# Nanobody variants against bacterial ribonuclease H

The target was bacterial ribonuclease H: MFLDLGIEQIPETYQPPEGELKKVIASTDGGCDPNPGPGGWGVVLRNGQHCKTLYGSELETTNNRMELQAVLEALRALKEPCEILIRSDSKYVIDSLSDWMWKWASKGWRISKNRVPENLDLLKEYAKEVQRHRVSFEWVKGHAGDPDNELADSLAAKGVSEAGSSGR

The starting nanobody, numbered sequentially rather than by an antibody scheme, was: QLQLVESGGGLVQAGGSLRLSCTASGFSLSMGWFRQGPGKEREFVASITWSFGITYYADSVKGRFTISRDNAKNTLYLQMNSLKSEDTAVYYCAAQTYGGPLTAGHANYWGKGTRVTVSS

Computed backbone of the complex, before any changes:
């Protein structure tokens, strides 16, 4: 008898792990200029005094996709289950990942019979990645002087610039 | 399946204090209080994240209400001081498991409510 244990079902719910976990604060940002077009994302991970930065680029994307990508990459960078606070200036990210996607998931990943959510591929990847972590979100006003949010913005901008200059 | 049970409501004179409690049957990432006055829509009062203890308050209650939690008892509290007649409402405990700010649209679980009446 053959069982394909490598086939992973997309989780449709989220029950955060309990107990003591390593605490991390992630500041995330994404951007795209023009939108749609070349985009970038940035992440600042902080555990006490330790700081790790990540960024990336996409040649053809949108602002909202890069905002979601930043969160996904923040989770992917964690080497163990963590208690992580994601700080973002994107209400789209927070509403999507902390509420809307789970309502859509409970209905077979649909908004309605013939409509699916935008960025569903990234929402499904988040559904898989979030399961081992205790994830919370905090909205922050962009460009309001928070050093880690400003650094994440700079990293995203670096990604945008590198995506745009790949043809120079 | 998370269940929420409020207690501590009652009749109090304006200027007085009450402390509301909400006992949860399990863990959730955000808990908070909403209220619904007579003939009004349900409105946000206060919330606290379980992780990092981040608190939020509606402008109408800032400085008068304090939200807190007791992790060992899975219990949420709302200390209400300097009560006004406008605070008269049914107070609902609410929770969500998905880690965002607690808003009416985000709440997954609701208690049955506890009534607070502030008399002048």

All structures and binding effects described here were computed, not measured.

## Trial 1: Gly99Ala

Gly99Ala was predicted to bind far worse than the starting design, which served as the first reference. Gly99, in the nanobody's third binding loop (CDR3), formed a backbone-to-backbone hydrogen bond with Phe137 on a target strand. With alanine there, the nanobody could not be placed reliably on the target. Such a bond draws two main chains close together, so even an added methyl group may have been too much. The reference kept its glycine.

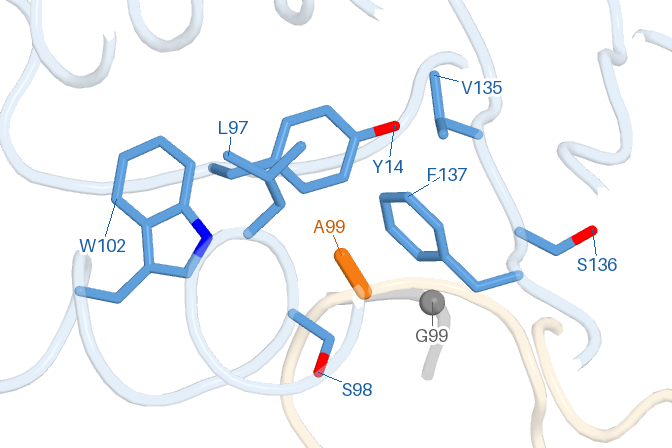
Gly99Ala, with the old residue in gray, the new one in orange and target residues, including Val135, Ser136 and Phe137, in blue. Here and below, any dashes link polar atoms that lie close in one sampled model; only those that persist from model to model count as bonds in the text.

## Trial 2: Tyr98Val

The calculation strongly disfavored Tyr98Val. In the reference, this CDR3 tyrosine rested against the target's Tyr14, on a loop, and Ser98 and Trp102, both helical residues. The valine variant had no dependable binding geometry. A short, branched side chain probably could not span those surfaces as the broad aromatic ring had.

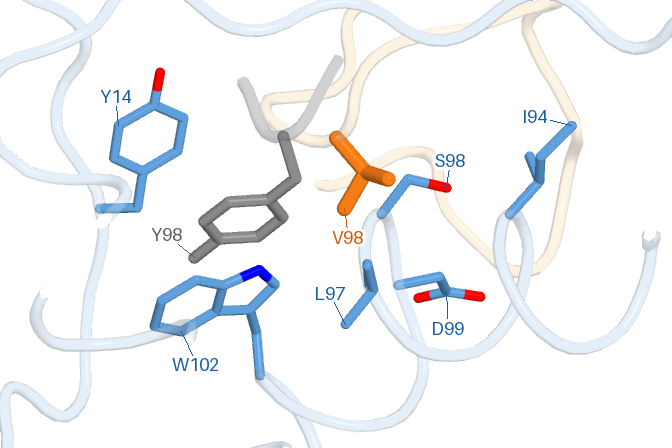
Tyr98Val laid onto the reference pose, near target Tyr14, Ser98 and Trp102.

## Trial 3: Tyr56His

Tyr56His brought a large predicted loss. Tyr56, at the end of the nanobody's second binding loop (CDR2), only grazed the target's Glu138, yet the smaller, more polar histidine left the whole arrangement of the complex uncertain. So faint a contact did not explain the size of the effect.

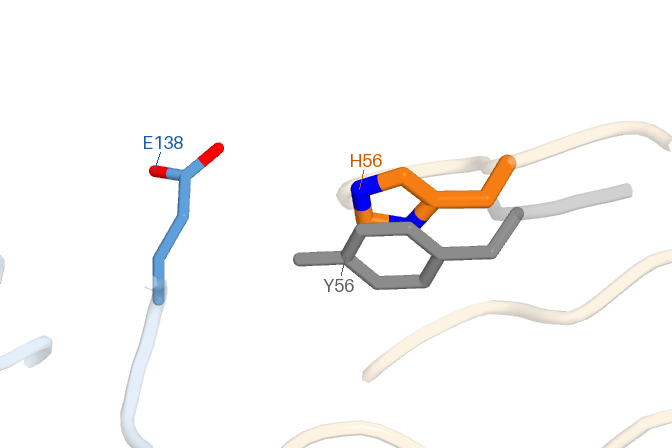
Tyr56His beside target Glu138.

## Trial 4: Gly99Ser

With Gly99Ser, predicted affinity decreased sharply. The reference had its backbone hydrogen bond to target Phe137, whereas the variant yielded no trustworthy complex. Serine offers a hydroxyl for hydrogen bonding, but it fared as alanine had. That suggested a problem with having a side chain here at all, either through crowding or because the loop needed backbone angles that glycine adopts most easily.

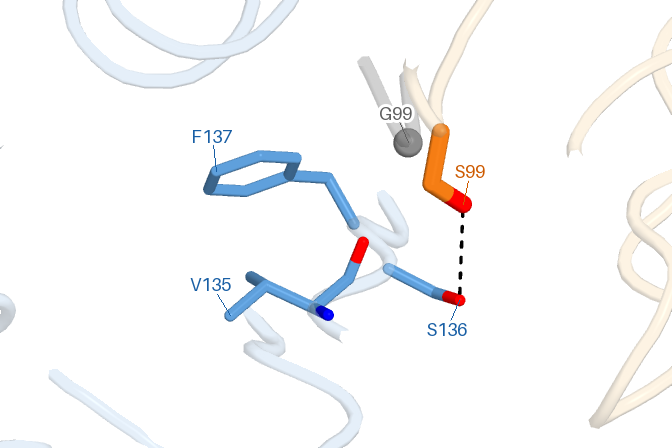
Gly99Ser alongside target Val135, Ser136 and Phe137.

## Trial 5: Leu29Tyr

Leu29Tyr came out far behind in the prediction. Leu29, in the first binding loop (CDR1), lay against the target's Pro16 and Arg134, both of which also touched the nanobody's Phe27. No convincing placement emerged for the tyrosine variant. Leucine suits the nonpolar surfaces of a proline ring and an arginine stem, and a longer, rigid ring may not have fitted the same space.

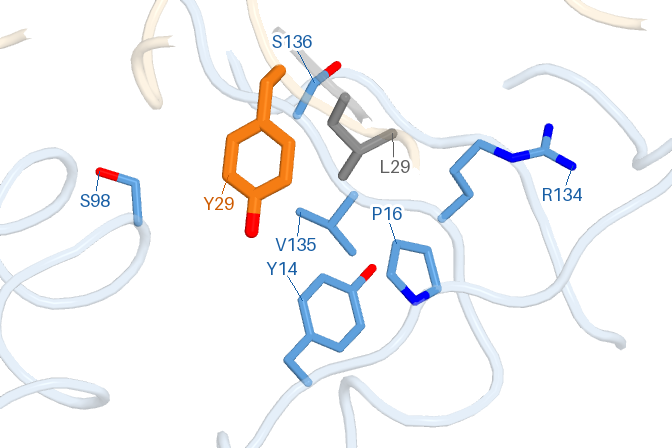
Leu29Tyr among target residues including Tyr14, Pro16 and Arg134.

## Trial 6: Tyr56Trp

Tyr56Trp was predicted to bind much worse. The tyrosine's glancing contact with target Glu138 gave way to a complex too uncertain to interpret. Both a smaller and a larger aromatic ring had now lost heavily here. Tyr56 might have supported the shape of the nanobody's own loops, although its target contacts offered no evidence on that.

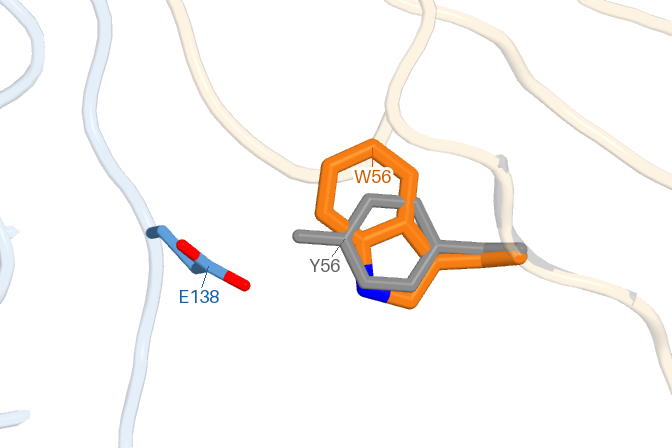
Tyr56Trp laid onto the reference pose, next to target Glu138.

## Trial 7: His106Asn

His106Asn was favored by the calculation and became the new reference. In CDR3, His106 had hydrogen-bonded to the target's Asp95 and leaned against both Asp95 and Asp99. Asn106 retained only the contact with Asp99.

A hydrogen bond was therefore lost while predicted affinity rose, which the contacts alone did not account for. One possibility is that a compact, neutral amide sat more comfortably against this acidic patch than the bulkier ring did.

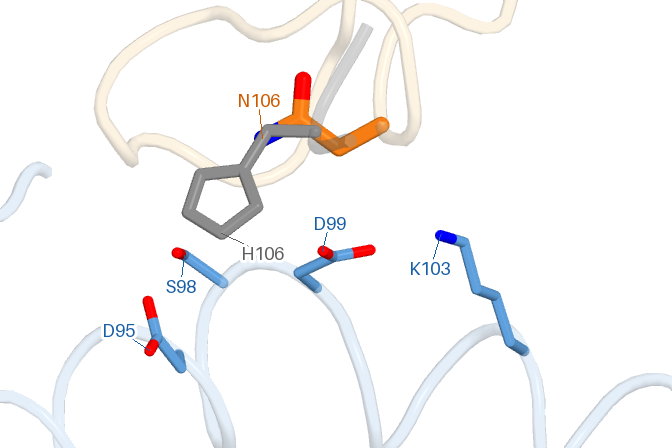
His106Asn with target Asp95, Ser98, Asp99 and Lys103.

## Trial 8: Ser51Met

Ser51Met, made on the reference that now carried Asn106, caused a steep drop in predicted affinity. Ser51 in CDR2 sat against Glu83 on a target strand and hydrogen-bonded to it. With methionine, the nanobody had no well-defined position on the target. A hydroxyl is a good partner for a carboxylate, and the change probably suffered from removing that donor, adding bulk, or both.

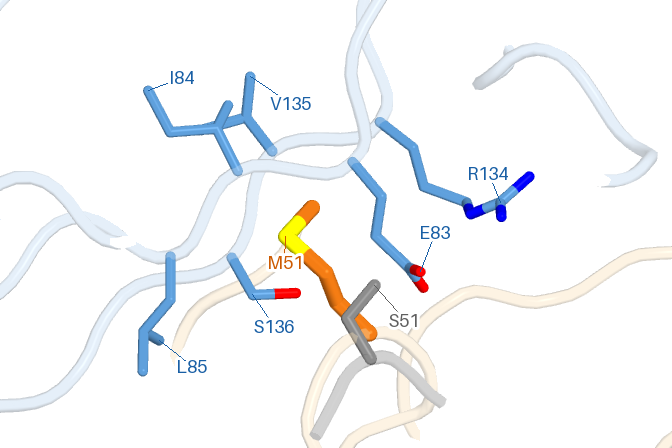
Ser51Met laid onto the reference pose, near target Glu83, Ile84 and Leu85.

## Trial 9: Ser51Gln

Ser51Gln was heavily disfavored by the calculation. Glutamine can donate hydrogen bonds and might in principle have replaced serine's bond to target Glu83, but the variant gave no reliable bound structure. Together with the methionine result, this suggested that polarity was not enough and that the side chain also had to be short.

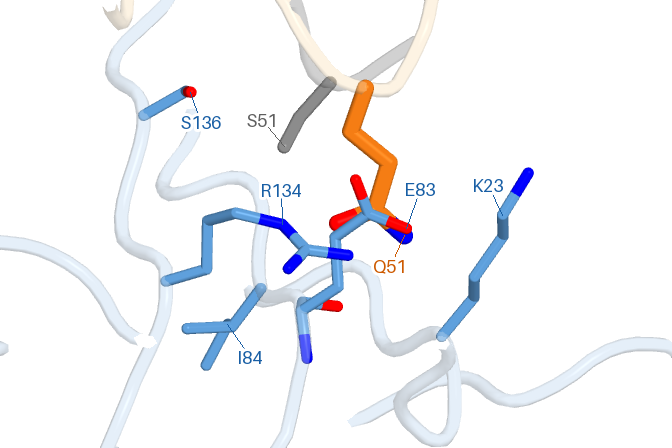
Ser51Gln laid onto the reference pose, near target Lys23, Glu83 and Arg134.

## Trial 10: Ile54Leu

Ile54Leu left predicted affinity essentially unchanged. In CDR2, Ile54 touched the target's strand residues Leu85 and Glu138, and leucine touched the same pair. The two side chains are equal in size and similarly hydrophobic, and this spot appeared indifferent to where the chain branched. The reference kept Ile54.

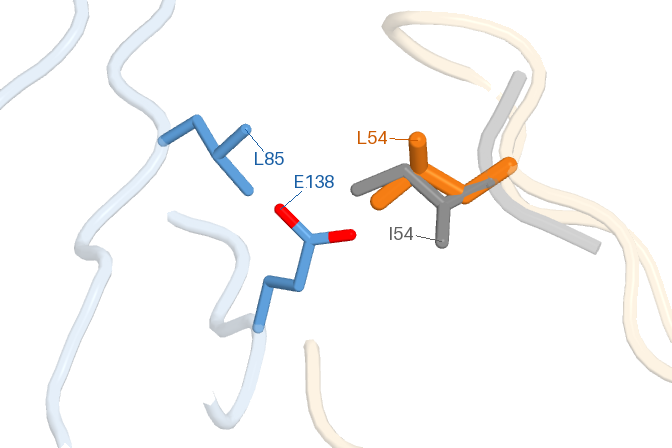
Ile54Leu with target Leu85 and Glu138.

## Trial 11: Tyr98Lys

Tyr98Lys was predicted to bind worse than the reference. Lysine preserved the tyrosine's contacts with target Tyr14, Ser98 and Trp102, and even added a hydrogen bond to the backbone of Tyr14.

Its long hydrocarbon stem may have stood in for part of the ring, which would explain a milder loss than valine's. Still, a flexible chain is a poor copy of a flat aromatic face, and a charged tip is costly to draw out of water. The new hydrogen bond apparently did not make up the difference, and Tyr98 stayed.

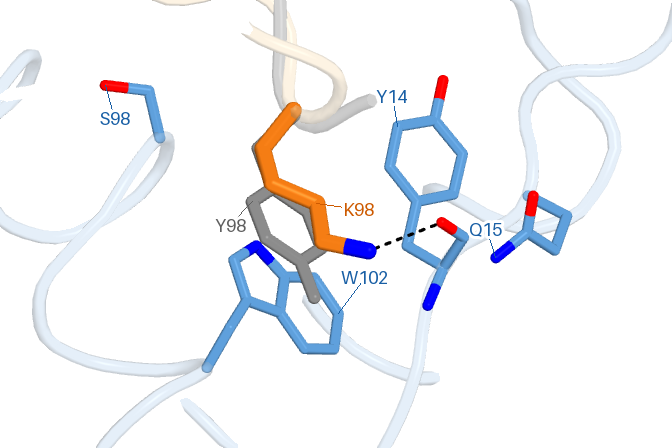
Tyr98Lys among target Tyr14, Gln15, Ser98 and Trp102.

## Trial 12: Thr97Asn

Thr97Asn produced a predicted gain and joined Asn106 in the reference. Thr97, early in CDR3, had only brushed the target's Tyr14 and Pro16, whereas Asn97 settled against Pro16. Over in CDR2, the nanobody's Phe52 also picked up a contact with target Ile84.

Asparagine branches farther from the backbone than threonine, which may have helped it reach the proline. The new contact in a separate loop hinted that the nanobody had also shifted a little, so the benefit need not have been purely local.

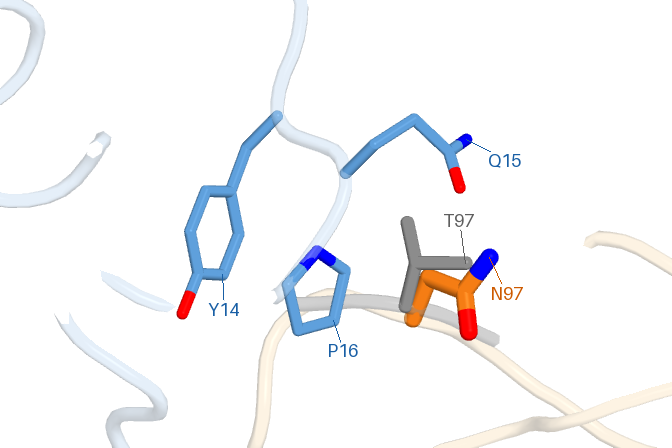
Thr97Asn beside target Tyr14, Gln15 and Pro16.

## Trial 13: Leu29Phe

Leu29Phe came out behind the updated reference in the prediction. Where leucine had met the target's Pro16 and Arg134, phenylalanine made no consistent contact, and the nanobody's Asn97 lost its hold on Pro16 as well. Since phenylalanine lacks tyrosine's hydroxyl, the shared aromatic ring looked like the common problem at position 29. Shape seemed to matter as well as hydrophobicity, and Leu29 remained.

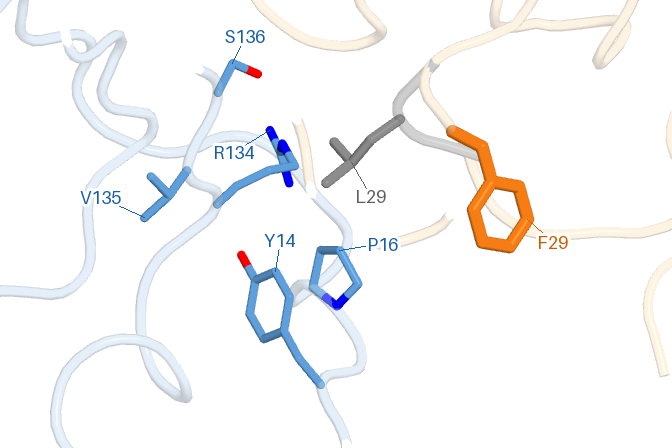
Leu29Phe near target Tyr14, Pro16 and Arg134.

## Trial 14: Gly100Pro

Predicted affinity decreased greatly with Gly100Pro. Gly100 made only marginal contact with the target's Ser98 and Phe137, but it directly followed the nanobody's Gly99 in CDR3. The proline variant could not be positioned with any certainty. Proline restricts the backbone and removes an amide hydrogen, so it plausibly disturbed the loop shape that presented Gly99 to the target strand.

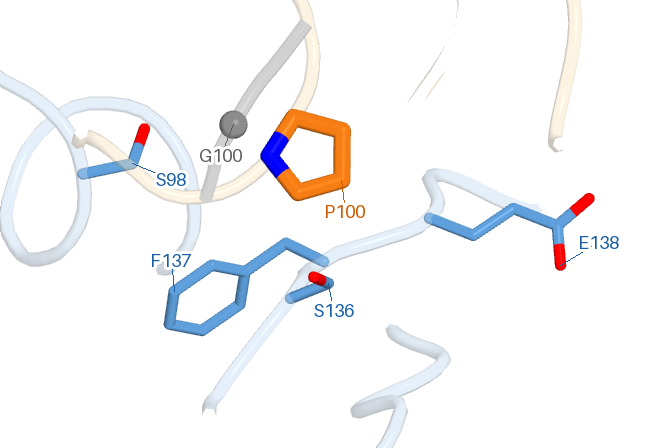
Gly100Pro laid onto the reference pose, with target Ser98, Ser136, Phe137 and Glu138.

## Trial 15: Gly105Ser

Gly105Ser came out about level with the reference in the prediction. The backbone of this CDR3 glycine hydrogen-bonded to Lys103 on a target helix, and serine kept that bond. Unlike position 99, this site seemed to have room for a small side chain, though the hydroxyl found no new partner on the target. The change was not carried forward.

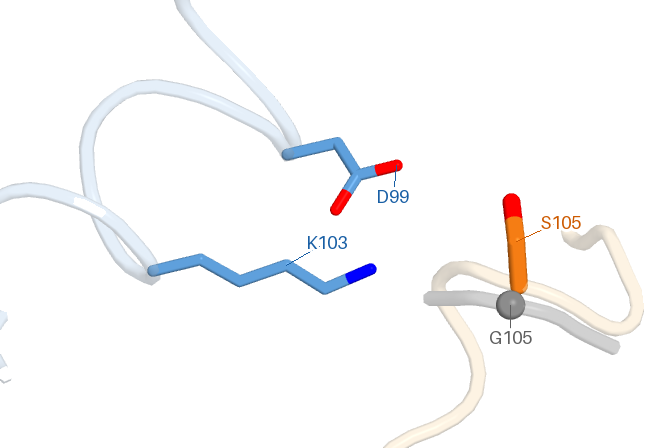
Gly105Ser next to target Asp99 and Lys103.

## Trial 16: Gly99Val

Gly99Val led to a severe predicted loss. In place of glycine's main-chain pairing with target Phe137, there was no credible bound arrangement. Valine is bulkier and more conformationally restricted than alanine or serine, so the result fitted the view that this position needed glycine's small size, its backbone freedom, or both.

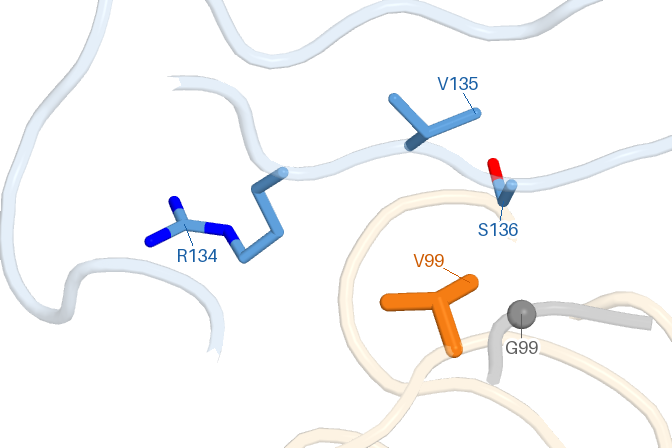
Gly99Val alongside target Arg134, Val135 and Ser136.

## Trial 17: Asn106Asp

The calculation disfavored Asn106Asp. Aspartate still touched the target's Asp99, as asparagine had, but it brought a negative charge close to that residue's own. Because the two side chains are nearly identical in shape, electrostatic repulsion was the likeliest cause. The reference kept the neutral amide.

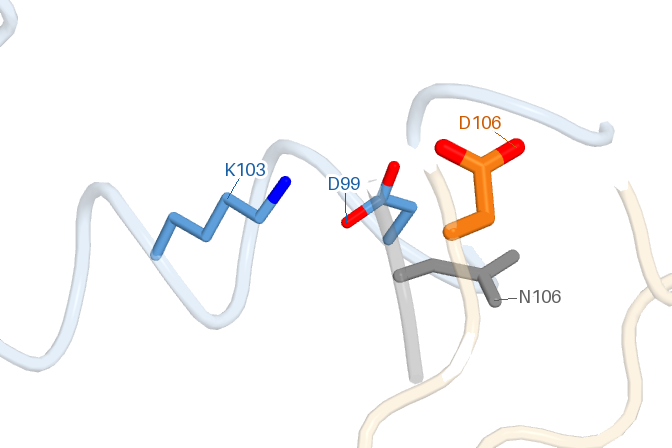
Asn106Asp with target Asp99 and Lys103.

## The final design: Thr97Asn with His106Asn

The best design in the series was: QLQLVESGGGLVQAGGSLRLSCTASGFSLSMGWFRQGPGKEREFVASITWSFGITYYADSVKGRFTISRDNAKNTLYLQMNSLKSEDTAVYYCAAQNYGGPLTAGNANYWGKGTRVTVSS

It differed from the start by Thr97Asn and His106Asn, each favored in its own trial, and it was predicted to bind far better than the starting nanobody. Confidence in its modelled interface was moderate.

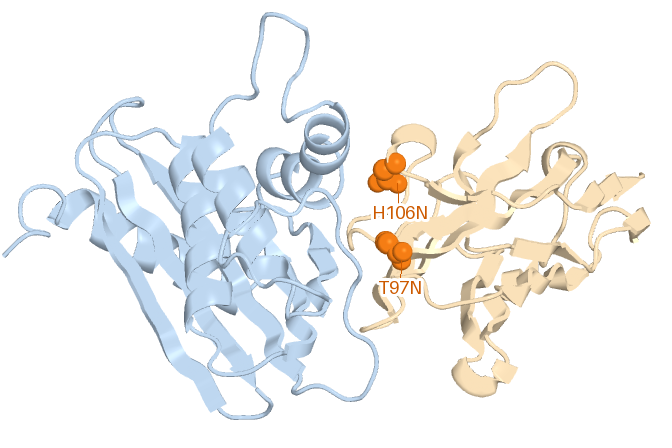
The final complex, with the target in pale blue, the nanobody in pale orange and the side chains from Thr97Asn and His106Asn as orange spheres.

## What this target wants from a binder

The predictions favored a CDR3 that brought its backbone up to the target strand at Phe137. That called for glycine at binder position 99, where alanine, serine and valine all caused large predicted losses, and for glycine over proline at 100. Beside them, the binder's aromatic Tyr98 was preferred to valine or lysine against target Tyr14, Ser98 and Trp102. Binder Pro101 rested on target Ile94 but was never varied.

Around target Pro16, the calculation favored asparagine over threonine at binder position 97 and leucine over aromatic rings at 29. Near target Asp99, it preferred a small, neutral amide at binder position 106 to histidine or a negative charge. Binder position 105 reached target Lys103 through its backbone and accepted either glycine or serine.

In CDR2, the predictions favored a short hydrogen-bond donor, Ser51, facing target Glu83, and accepted isoleucine or leucine at 54. They also favored keeping the binder's Tyr56 despite its slight contact. The binder's Phe52 covered target Ile25, Glu83, Ile84 and Leu85, while Phe27 in CDR1 met target Pro16, Glu18 and Arg134, though neither ring was tested.

The changes to avoid, by these predictions, were added bulk at binder positions 29, 51 and 99, proline at 100, the replacements tried for the tyrosines at 56 and 98, and an acidic side chain at 106.